# Fitting a nanobody to a clostridial oxidoreductase

The target is an NADP-dependent oxidoreductase domain-containing protein from Clostridia, possibly just one domain of it. The site combines helices and loops bearing aromatic, aliphatic and charged side chains.

Target: MNEKKFGFGCMRMPVMEPGNQTSFDYDKIEKLFDTFLERGFTYFDTAYTYHGYHAEEAVKKALVERHPRDSFELATKMPLRDFKDEEDLEKIFNEQLNNCGVKYFDFYLLHNMGHNVYAKCEKFHAFSFVQKKKSEGYIKNVGMSFHDVPALLEEILKKYGDCIDFLQLQINYIDWEQPNVQSRKCLEIANKYNKPVIVMEPCKGGTLINVPEAALSLMKGYNSEAWVMYKRSN

Starting nanobody: QVQLVESGGGLVQAGGSLRLSCAASGFTLSIGRVYWYRQAPGKEREWVAAIIFILRLTEYADSVKGRFTISRDNAKNTVYLQMNSLKPEDTAVYYCYVFKGSTYWGQGTQVTVSA

Predicted complex (target, then binder):
């Protein structure tokens, strides 16, 4: 627990119309992003599917076009759940580079990893695909957001751990001080395989915990789920 | 200059069907994402359906699943919303919507479903 990194989650960015996920309030988004960077934080987490499939384009406009590329770390996620064939890997990856307006991702995740997505990863050869993109310089760190039982996490890491640089885990807490049994087992497995962990939206009954004071002032007046708190494991 | 023109609205009895069209100019619908929204009098605009072309994916609001179908005709640069088993609560102005750097709305087409 020597260093906690705080990330900005782009799943619930401010919008002008509550019923229209794509009605981005760019004035508010830009102020949030600028303040986040001014306070020394650099990690931005988005995904292909967020905000009606337009979150990546909003991040392009509000972050990438307005700040030096080396002043932030961008994470996005491959929507494997929705893939229908192996050709979707290349098509979607290339679209995501264009959507974000970048030549590479600092972090790229296989989104919603669990039994169904894992089966698609094996069928479409997604692990070798992302490793190829990493070797070609389009991805700095390959990860997965994991949402299933600990036994599956260990199975994946045994077989494909050399392809995975980090994990993104949702950590659920029994009380405000410790994770529940399933979250603890996933953390133990991550440590066993030497995988750094980014903790997404730590919750206890839908409540955020361990939020730095600077992040709390950013959240004033917005939905508390508009950003994600991350903890990097050493 | 993106322009969207909806058509096909009208008055229909409950249980009937209508097919809405959204014709685009200045935007190639076959490579984008196209949405249908609706707005009933005195209510906020609500999402109805989406087509995400690159994923060959269609999505629907729970209130219309199984009754509405979104489709396309690439040759005409047009997206359709087939509305079946219409209910009075489907009465609204229907808009097509795209996002391309900015938001673009059509002018809307009125759908009225009588009891």
């Amino acid at each position: 627990m020597n260093e906690k990194k705080f990330g900005f989650g782009c799943m619930r960015m401010p919008v002008m119309e509550p019923g229209n996920q794509t009605s981005f309030d760019y004035d508010k988004i830009e102020k949030l992003f600028d303040t986040f960077l001014e306070r020394g934080f650099t990690y931005f987490d988005t995904a292909y599917t967020y905000h009606g499939y337009h979150a990546e384009e909003a991040v392009k406009k509000a972050l990438v076009e307005r700040h030096p590329r080396d002043s932030f770390e961008l994470a996005t996620k491959m929507p494997l759940r929705d893939f229908k064939d192996e050709e979707d890997l290349e098509k979607i990856f290339n679209e995501q580079l264009n959507n974000c307006g970048v030549k590479y991702f600092d972090f790229y995740l296989l989104h919603n990893m669990g039994h169904n997505v894992y089966a698609k990863c094996e069928k479409f050869h997604a692990f070798s695909f992302v490793q190829k993109k990493k070797s070609e310089g389009y991805i700095k760190n390959v990860g997965m957001s994991f949402h299933d039982v600990p036994a599956l996490l260990e199975e994946i890491l045994k077989k494909y751990g050399d392809c995975i640089d980090f994990l993104q885990l949702q950590i659920n807490y029994i009380d405000w001080e410790q994770p529940n049994v399933q979250s603890r087992k996933c953390l133990e497995i991550a440590n066993k395989y030497n995988k750094p962990v980014i903790v997404m939206e730590p919750c206890k009954g839908g409540t955020l915990i361990n939020v730095p004071e600077a992040a709390l002032s950013l959240m004033k007046g917005y939905n508390s789920e508009a950003w994600v708190m991350y903890k990097r494991s050493n | 200059q993106v322009q969207l023109v909806e058509s096909g609205g009208g008055l229909v009895q409950a249980g009937g069907s209508l097919r809405l069209s959204c014709a685009a100019s200045g935007f190639t619908l076959s490579i984008g994402r196209v949405y249908w929204y609706r707005q009933a009098p005195g209510k906020e605009r609500e999402w109805v359906a989406a087509i995400i072309f690159i994923l060959r994916l269609t999505e629907y609001a729970d209130s219309v699943k199984g009754r509405f179908t979104i489709s396309r005709d690439n040759a005409k640069n047009t997206v359709y919303l087939q509305m079946n088993s219409l209910k009075p609560e489907d009465t609204a102005v229907y808009y097509c919507y795209v996002f391309k750097g900015s938001t673009y709305w059509g002018q809307g087409t009125q759908v009225t479903v009588s009891a």

Numbering is sequential along each chain, not by an antibody scheme. Every structure and binding change here comes from calculation, not experiment. Each step makes replacements in the reference, the best binder so far.

## Step 1: I54→V, T103→Q

Problem: Binder I54, in CDR2, rests on target K91, I92 and E95, while T103, in CDR3, grazes target T22. What do valine and glutamine do?

Solution: Predicted affinity rises, and both enter the reference. V54 keeps only target I92, while Q103 hydrogen-bonds to target N20 and touches S23. Glutamine's reach may help, but neither replacement is isolated.

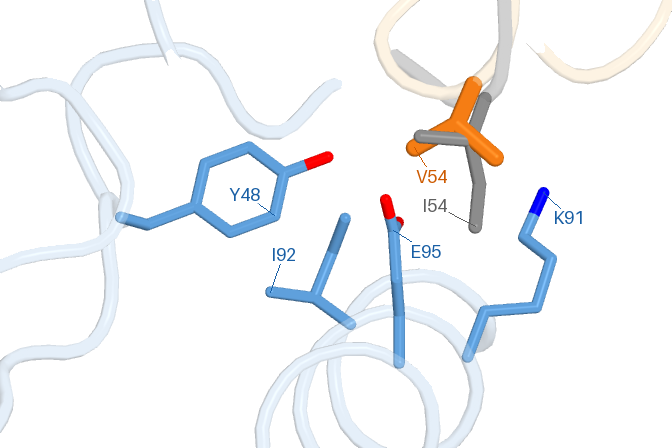
I54→V near target K91, I92 and E95, with the old side chain gray, the new orange and the target blue. In every panel, a dashed line is a polar contact in that particular model; the description keeps to bonds found in a majority of the models.

## Step 2: R33→Y, R56→E, Y97→F

Problem: Binder R33, in CDR1, engages target Y48, Y53, H54 and E95. R56 forms salt bridges with target D85 and D88, and Y97 hydrogen-bonds to target T22. How do the replacements fare?

Solution: They are expected to hurt greatly, and no reliable pose emerges. Removing two positive charges beside target carboxylates may contribute.

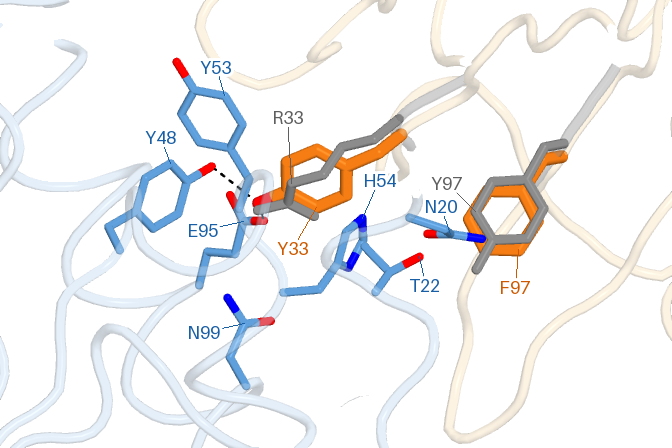
R33→Y and Y97→F with target T22, Y48, Y53 and E95.

## Step 3: F99→Y

Problem: Binder F99, in CDR3, lies against target T22, F24 and H54. What does adding a hydroxyl do?

Solution: The calculation favors it, and Y99 joins the reference. The ring keeps its contacts and adds a hydrogen bond to target Y26, the likely source of the gain.

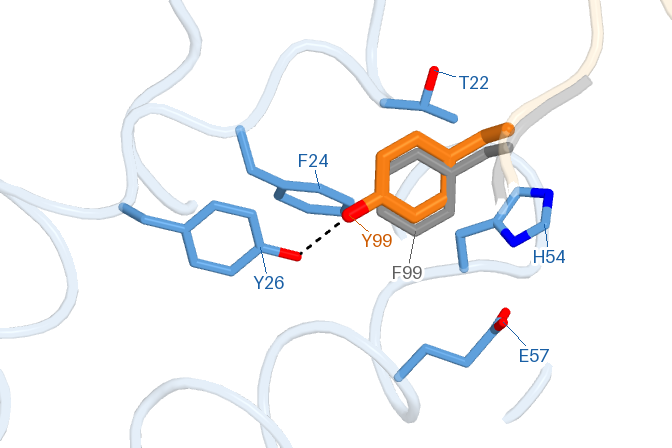
F99→Y among target T22, F24, Y26 and H54.

## Step 4: R33→S, L57→R, Y99→S

Problem: Binder R33 bridges to target E95, L57 in CDR2 touches target D82, and Y99 covers target F24 and H54. What follows from two serines and an arginine?

Solution: A much weaker binder is expected, with its placement uncertain. Serine is probably too short to fill either large residue's role.

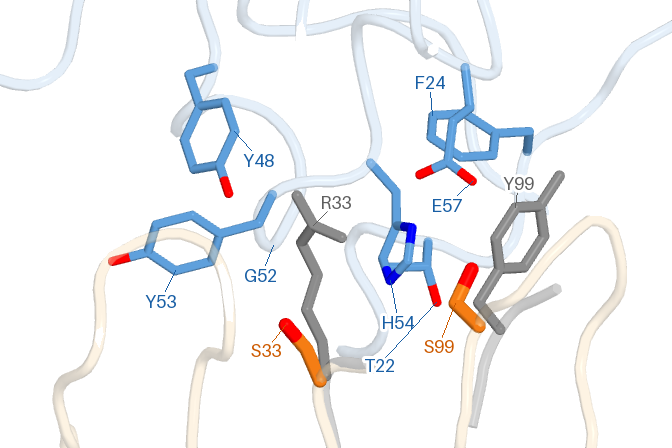
R33→S and Y99→S, overlaid on the earlier pose, near target F24, Y53 and H54.

## Step 5: L57→R, K100→Q, Q103→S

Problem: Binder L57 touches target D82, K100 has no lasting partner, and Q103 hydrogen-bonds to target N20. Which way does binding move?

Solution: Predicted affinity falls sharply. R57 gains a salt bridge to target D82 and a hydrogen bond to Y53, but neither Q100 nor S103 holds a contact, and binder L55 loses its backbone bond to target K84. The losses may outweigh the gains.

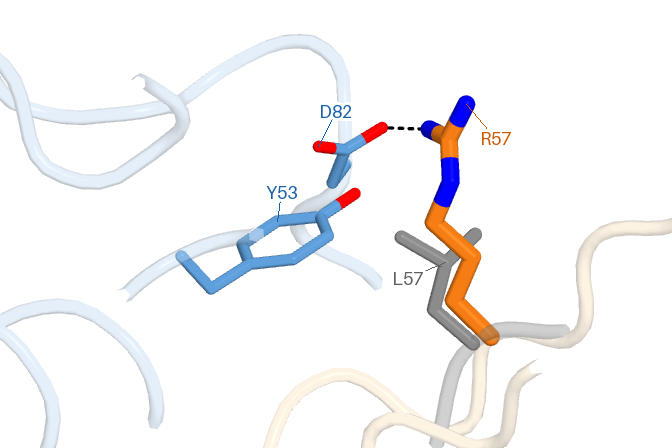
L57→R beside target Y53 and D82.

## Step 6: Y97→F

Problem: Binder Y97 packs against and hydrogen-bonds to target N20 and T22. What happens without its hydroxyl?

Solution: The replacement is strongly disfavored by the calculation. F97 still touches target T22 but makes neither bond, suggesting that this polar loop needs a polar partner.

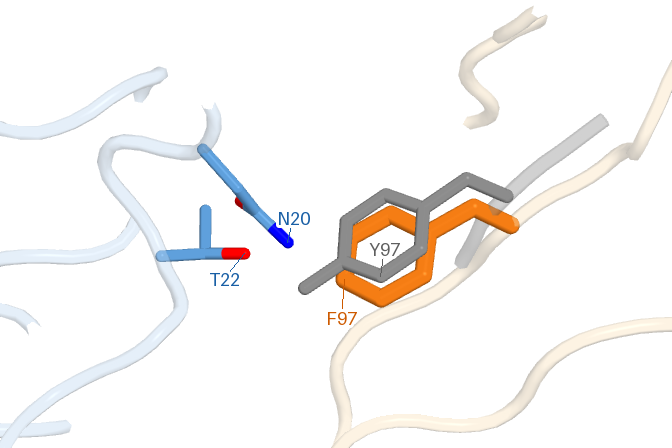
Y97→F beside target N20 and T22.

## Step 7: V54→L, Y99→G

Problem: Binder V54 touches target I92, and Y99 contacts target T22, F24, Y26 and H54. What if one grows and the other shrinks?

Solution: The pair is predicted to impair binding severely, leaving no dependable pose. Losing the ring is a plausible cause, though leucine may contribute.

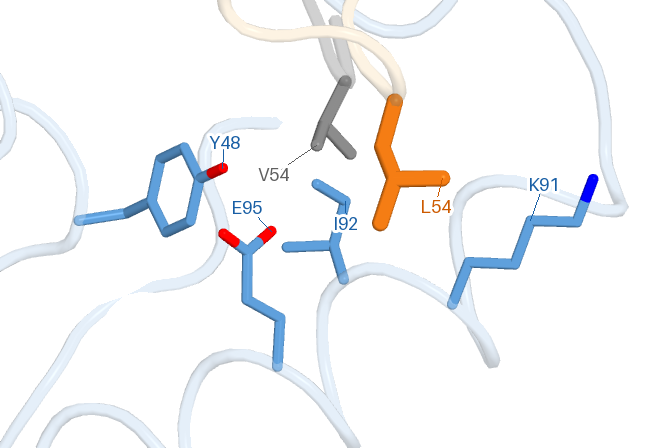
V54→L near target K91, I92 and E95.

## Step 8: L55→Y

Problem: Binder L55, in CDR2, sits among target Y48, D82, F83 and I92. How does an aromatic ring suit this spot?

Solution: It is expected to hurt badly, and the complex cannot be modelled with confidence. Tyrosine may be too bulky for this largely hydrophobic pocket.

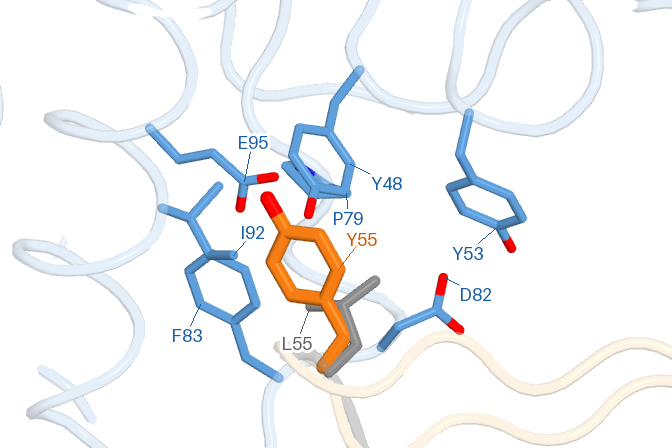
L55→Y, overlaid on the earlier pose, among target Y48, F83 and I92.

## Step 9: I52→P, L57→F

Problem: In CDR2, binder I52 leans on target Y53 and L57 on target D82. What do proline and phenylalanine bring?

Solution: Predicted affinity drops steeply, with no clear docking position. Proline may distort the loop, and phenylalanine offers a carboxylate little.

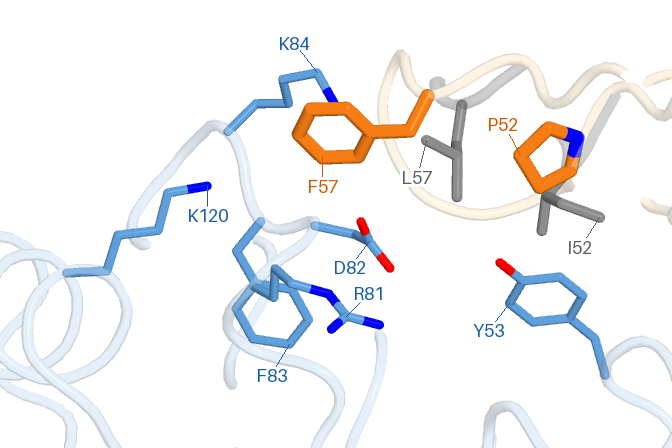
I52→P and L57→F, overlaid on the earlier pose, near target Y53 and D82.

## Step 10: V34→A, Y35→D, L57→K

Problem: In CDR1, binder V34 has no stable target contact, while Y35 touches target H54 and bonds to the G52 backbone. L57 touches target D82. How does this combination fare?

Solution: It is predicted to improve binding and becomes the reference. A34 remains out of contact, D35 hydrogen-bonds to target H54, and K57 touches target Y53 and forms a salt bridge with D82.

The pose also shifts: binder R33 trades its bridge to target E95 for one to E57, which binder Y97, Y99 and Q103 now also contact. The new polar pairings may help, but no single replacement earns the credit.

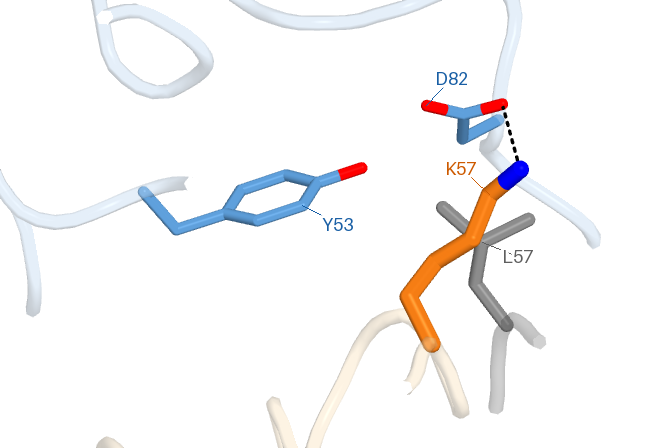
L57→K beside target Y53 and D82.

## Step 11: L55→Y

Problem: In the shifted pose, binder L55 touches target Y48, P79, D82, F83 and I92. What does tyrosine do now?

Solution: Again, a far weaker binder is expected. Y55 retains only target D82 and F83, and binder I31 and V54 each lose a contact. The ring probably cannot settle into the pocket.

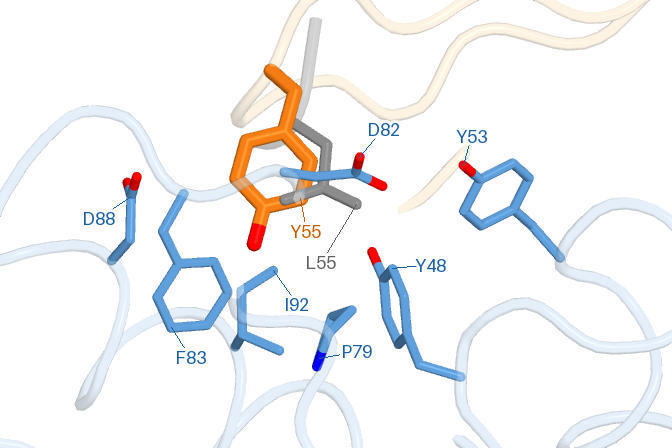
L55→Y with target Y48, P79, F83 and I92.

## Step 12: Y99→M, S102→N

Problem: Binder Y99 lies on target E57 and N99, bonding to the latter's backbone, and S102 brushes target K60. What do methionine and asparagine change?

Solution: The calculation heavily disfavors them. The pose moves, with M99 on target F24 and H54 and N102 bonded to target K61. Binder R33 loses its bridge to target E57. Tyrosine may have helped hold the previous arrangement.

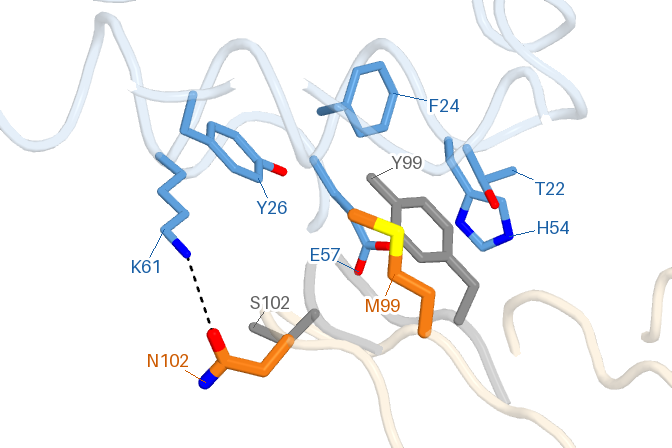
Y99→M and S102→N, with the old binder overlaid on the new pose, near target F24, H54 and K61.

## Step 13: D35→Y, Y99→F, Q103→T

Problem: Binder D35, Y99 and Q103 hydrogen-bond to target H54, N99 and E57, respectively. What does restoring the starting residues do?

Solution: Predicted affinity falls a long way. Y35 bonds to target G52 and H54, but F99 loses the backbone bond, T103 hardly reaches target E57, and binder R33 leaves target H54. These losses may be responsible.

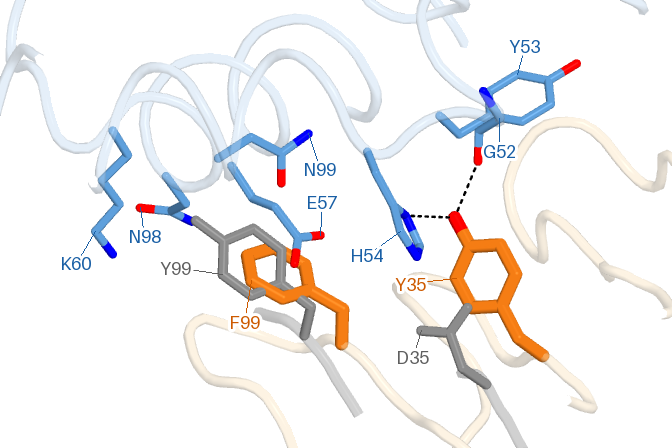
D35→Y and Y99→F with target G52, H54, E57 and N99.

## Step 14: D35→E

Problem: Binder D35 hydrogen-bonds to target H54. Does one more methylene matter?

Solution: It is predicted to impair binding greatly. E35 keeps the bond, while binder W47 loses target H54 and other contacts rearrange. These changes do not readily explain so large an effect.

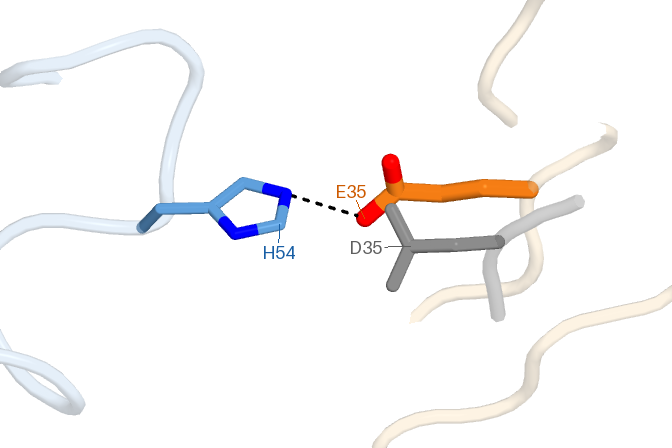
D35→E beside target H54.

## Step 15: K57→S, Q103→E

Problem: Binder K57 pairs with target D82, and Q103 bonds to target E57. What comes of removing one charge and adding another?

Solution: The pair is expected to hurt. S57 touches only target Y53, and E103 bridges to target K61 but sits near the negative E57. The lost bridge and added repulsion could both matter.

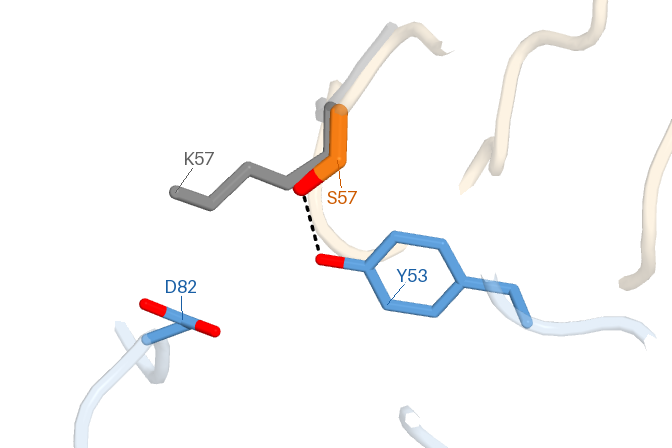
K57→S beside target Y53 and D82.

## Step 16: R33→K, L55→M, K57→R

Problem: Binder R33 engages target Y53, H54 and E57, L55 fills its pocket, and K57 pairs with target D82. How do chemically similar residues compare?

Solution: A much weaker binder is expected. K33 abandons target H54 and E57 for E95, M55 misses target I92, and R57 bonds to target Y53 but loses D82. Side-chain shape seems to matter alongside charge.

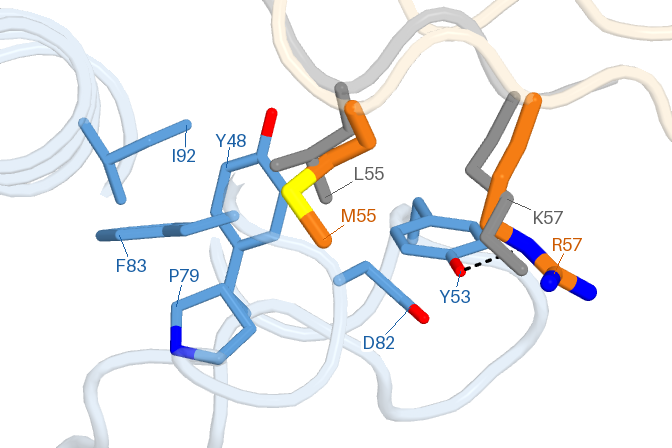
L55→M and K57→R with target Y53, D82, F83 and I92.

## What this target wants

The best design comes from step 10 and carries V34→A, Y35→D, I54→V, L57→K, F99→Y and T103→Q. It is predicted to bind far better than the start, with a confidently modelled interface.

Final nanobody: QVQLVESGGGLVQAGGSLRLSCAASGFTLSIGRADWYRQAPGKEREWVAAIIFVLRKTEYADSVKGRFTISRDNAKNTVYLQMNSLKPEDTAVYYCYVYKGSQYWGQGTQVTVSA

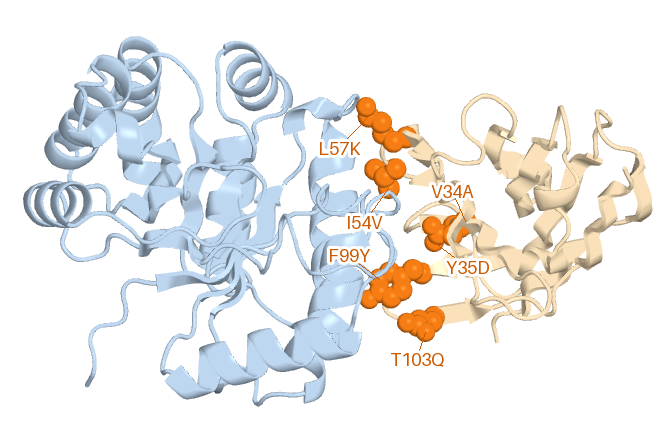
The final complex, with the target pale blue, the binder pale orange and changed side chains as orange spheres.

The predictions favor leucine at binder position 55, in the pocket lined by target Y48, P79, F83 and I92. They also favor a short carboxylate at 35, facing target H54, and tyrosines at 97 and 99, able both to pack and to hydrogen-bond, although position 97 was tested only in the earlier pose.

With less certainty, since these positions changed only in combination, they favor binder R33 and Q103 by target E57, binder K57 against target D82, and binder I52 and V54 for packing beside the pocket.

The calculations argue against tyrosine at binder position 55, glutamate at 35 and removing either tyrosine's hydroxyl. Even a chemically similar replacement can disturb the modelled fit.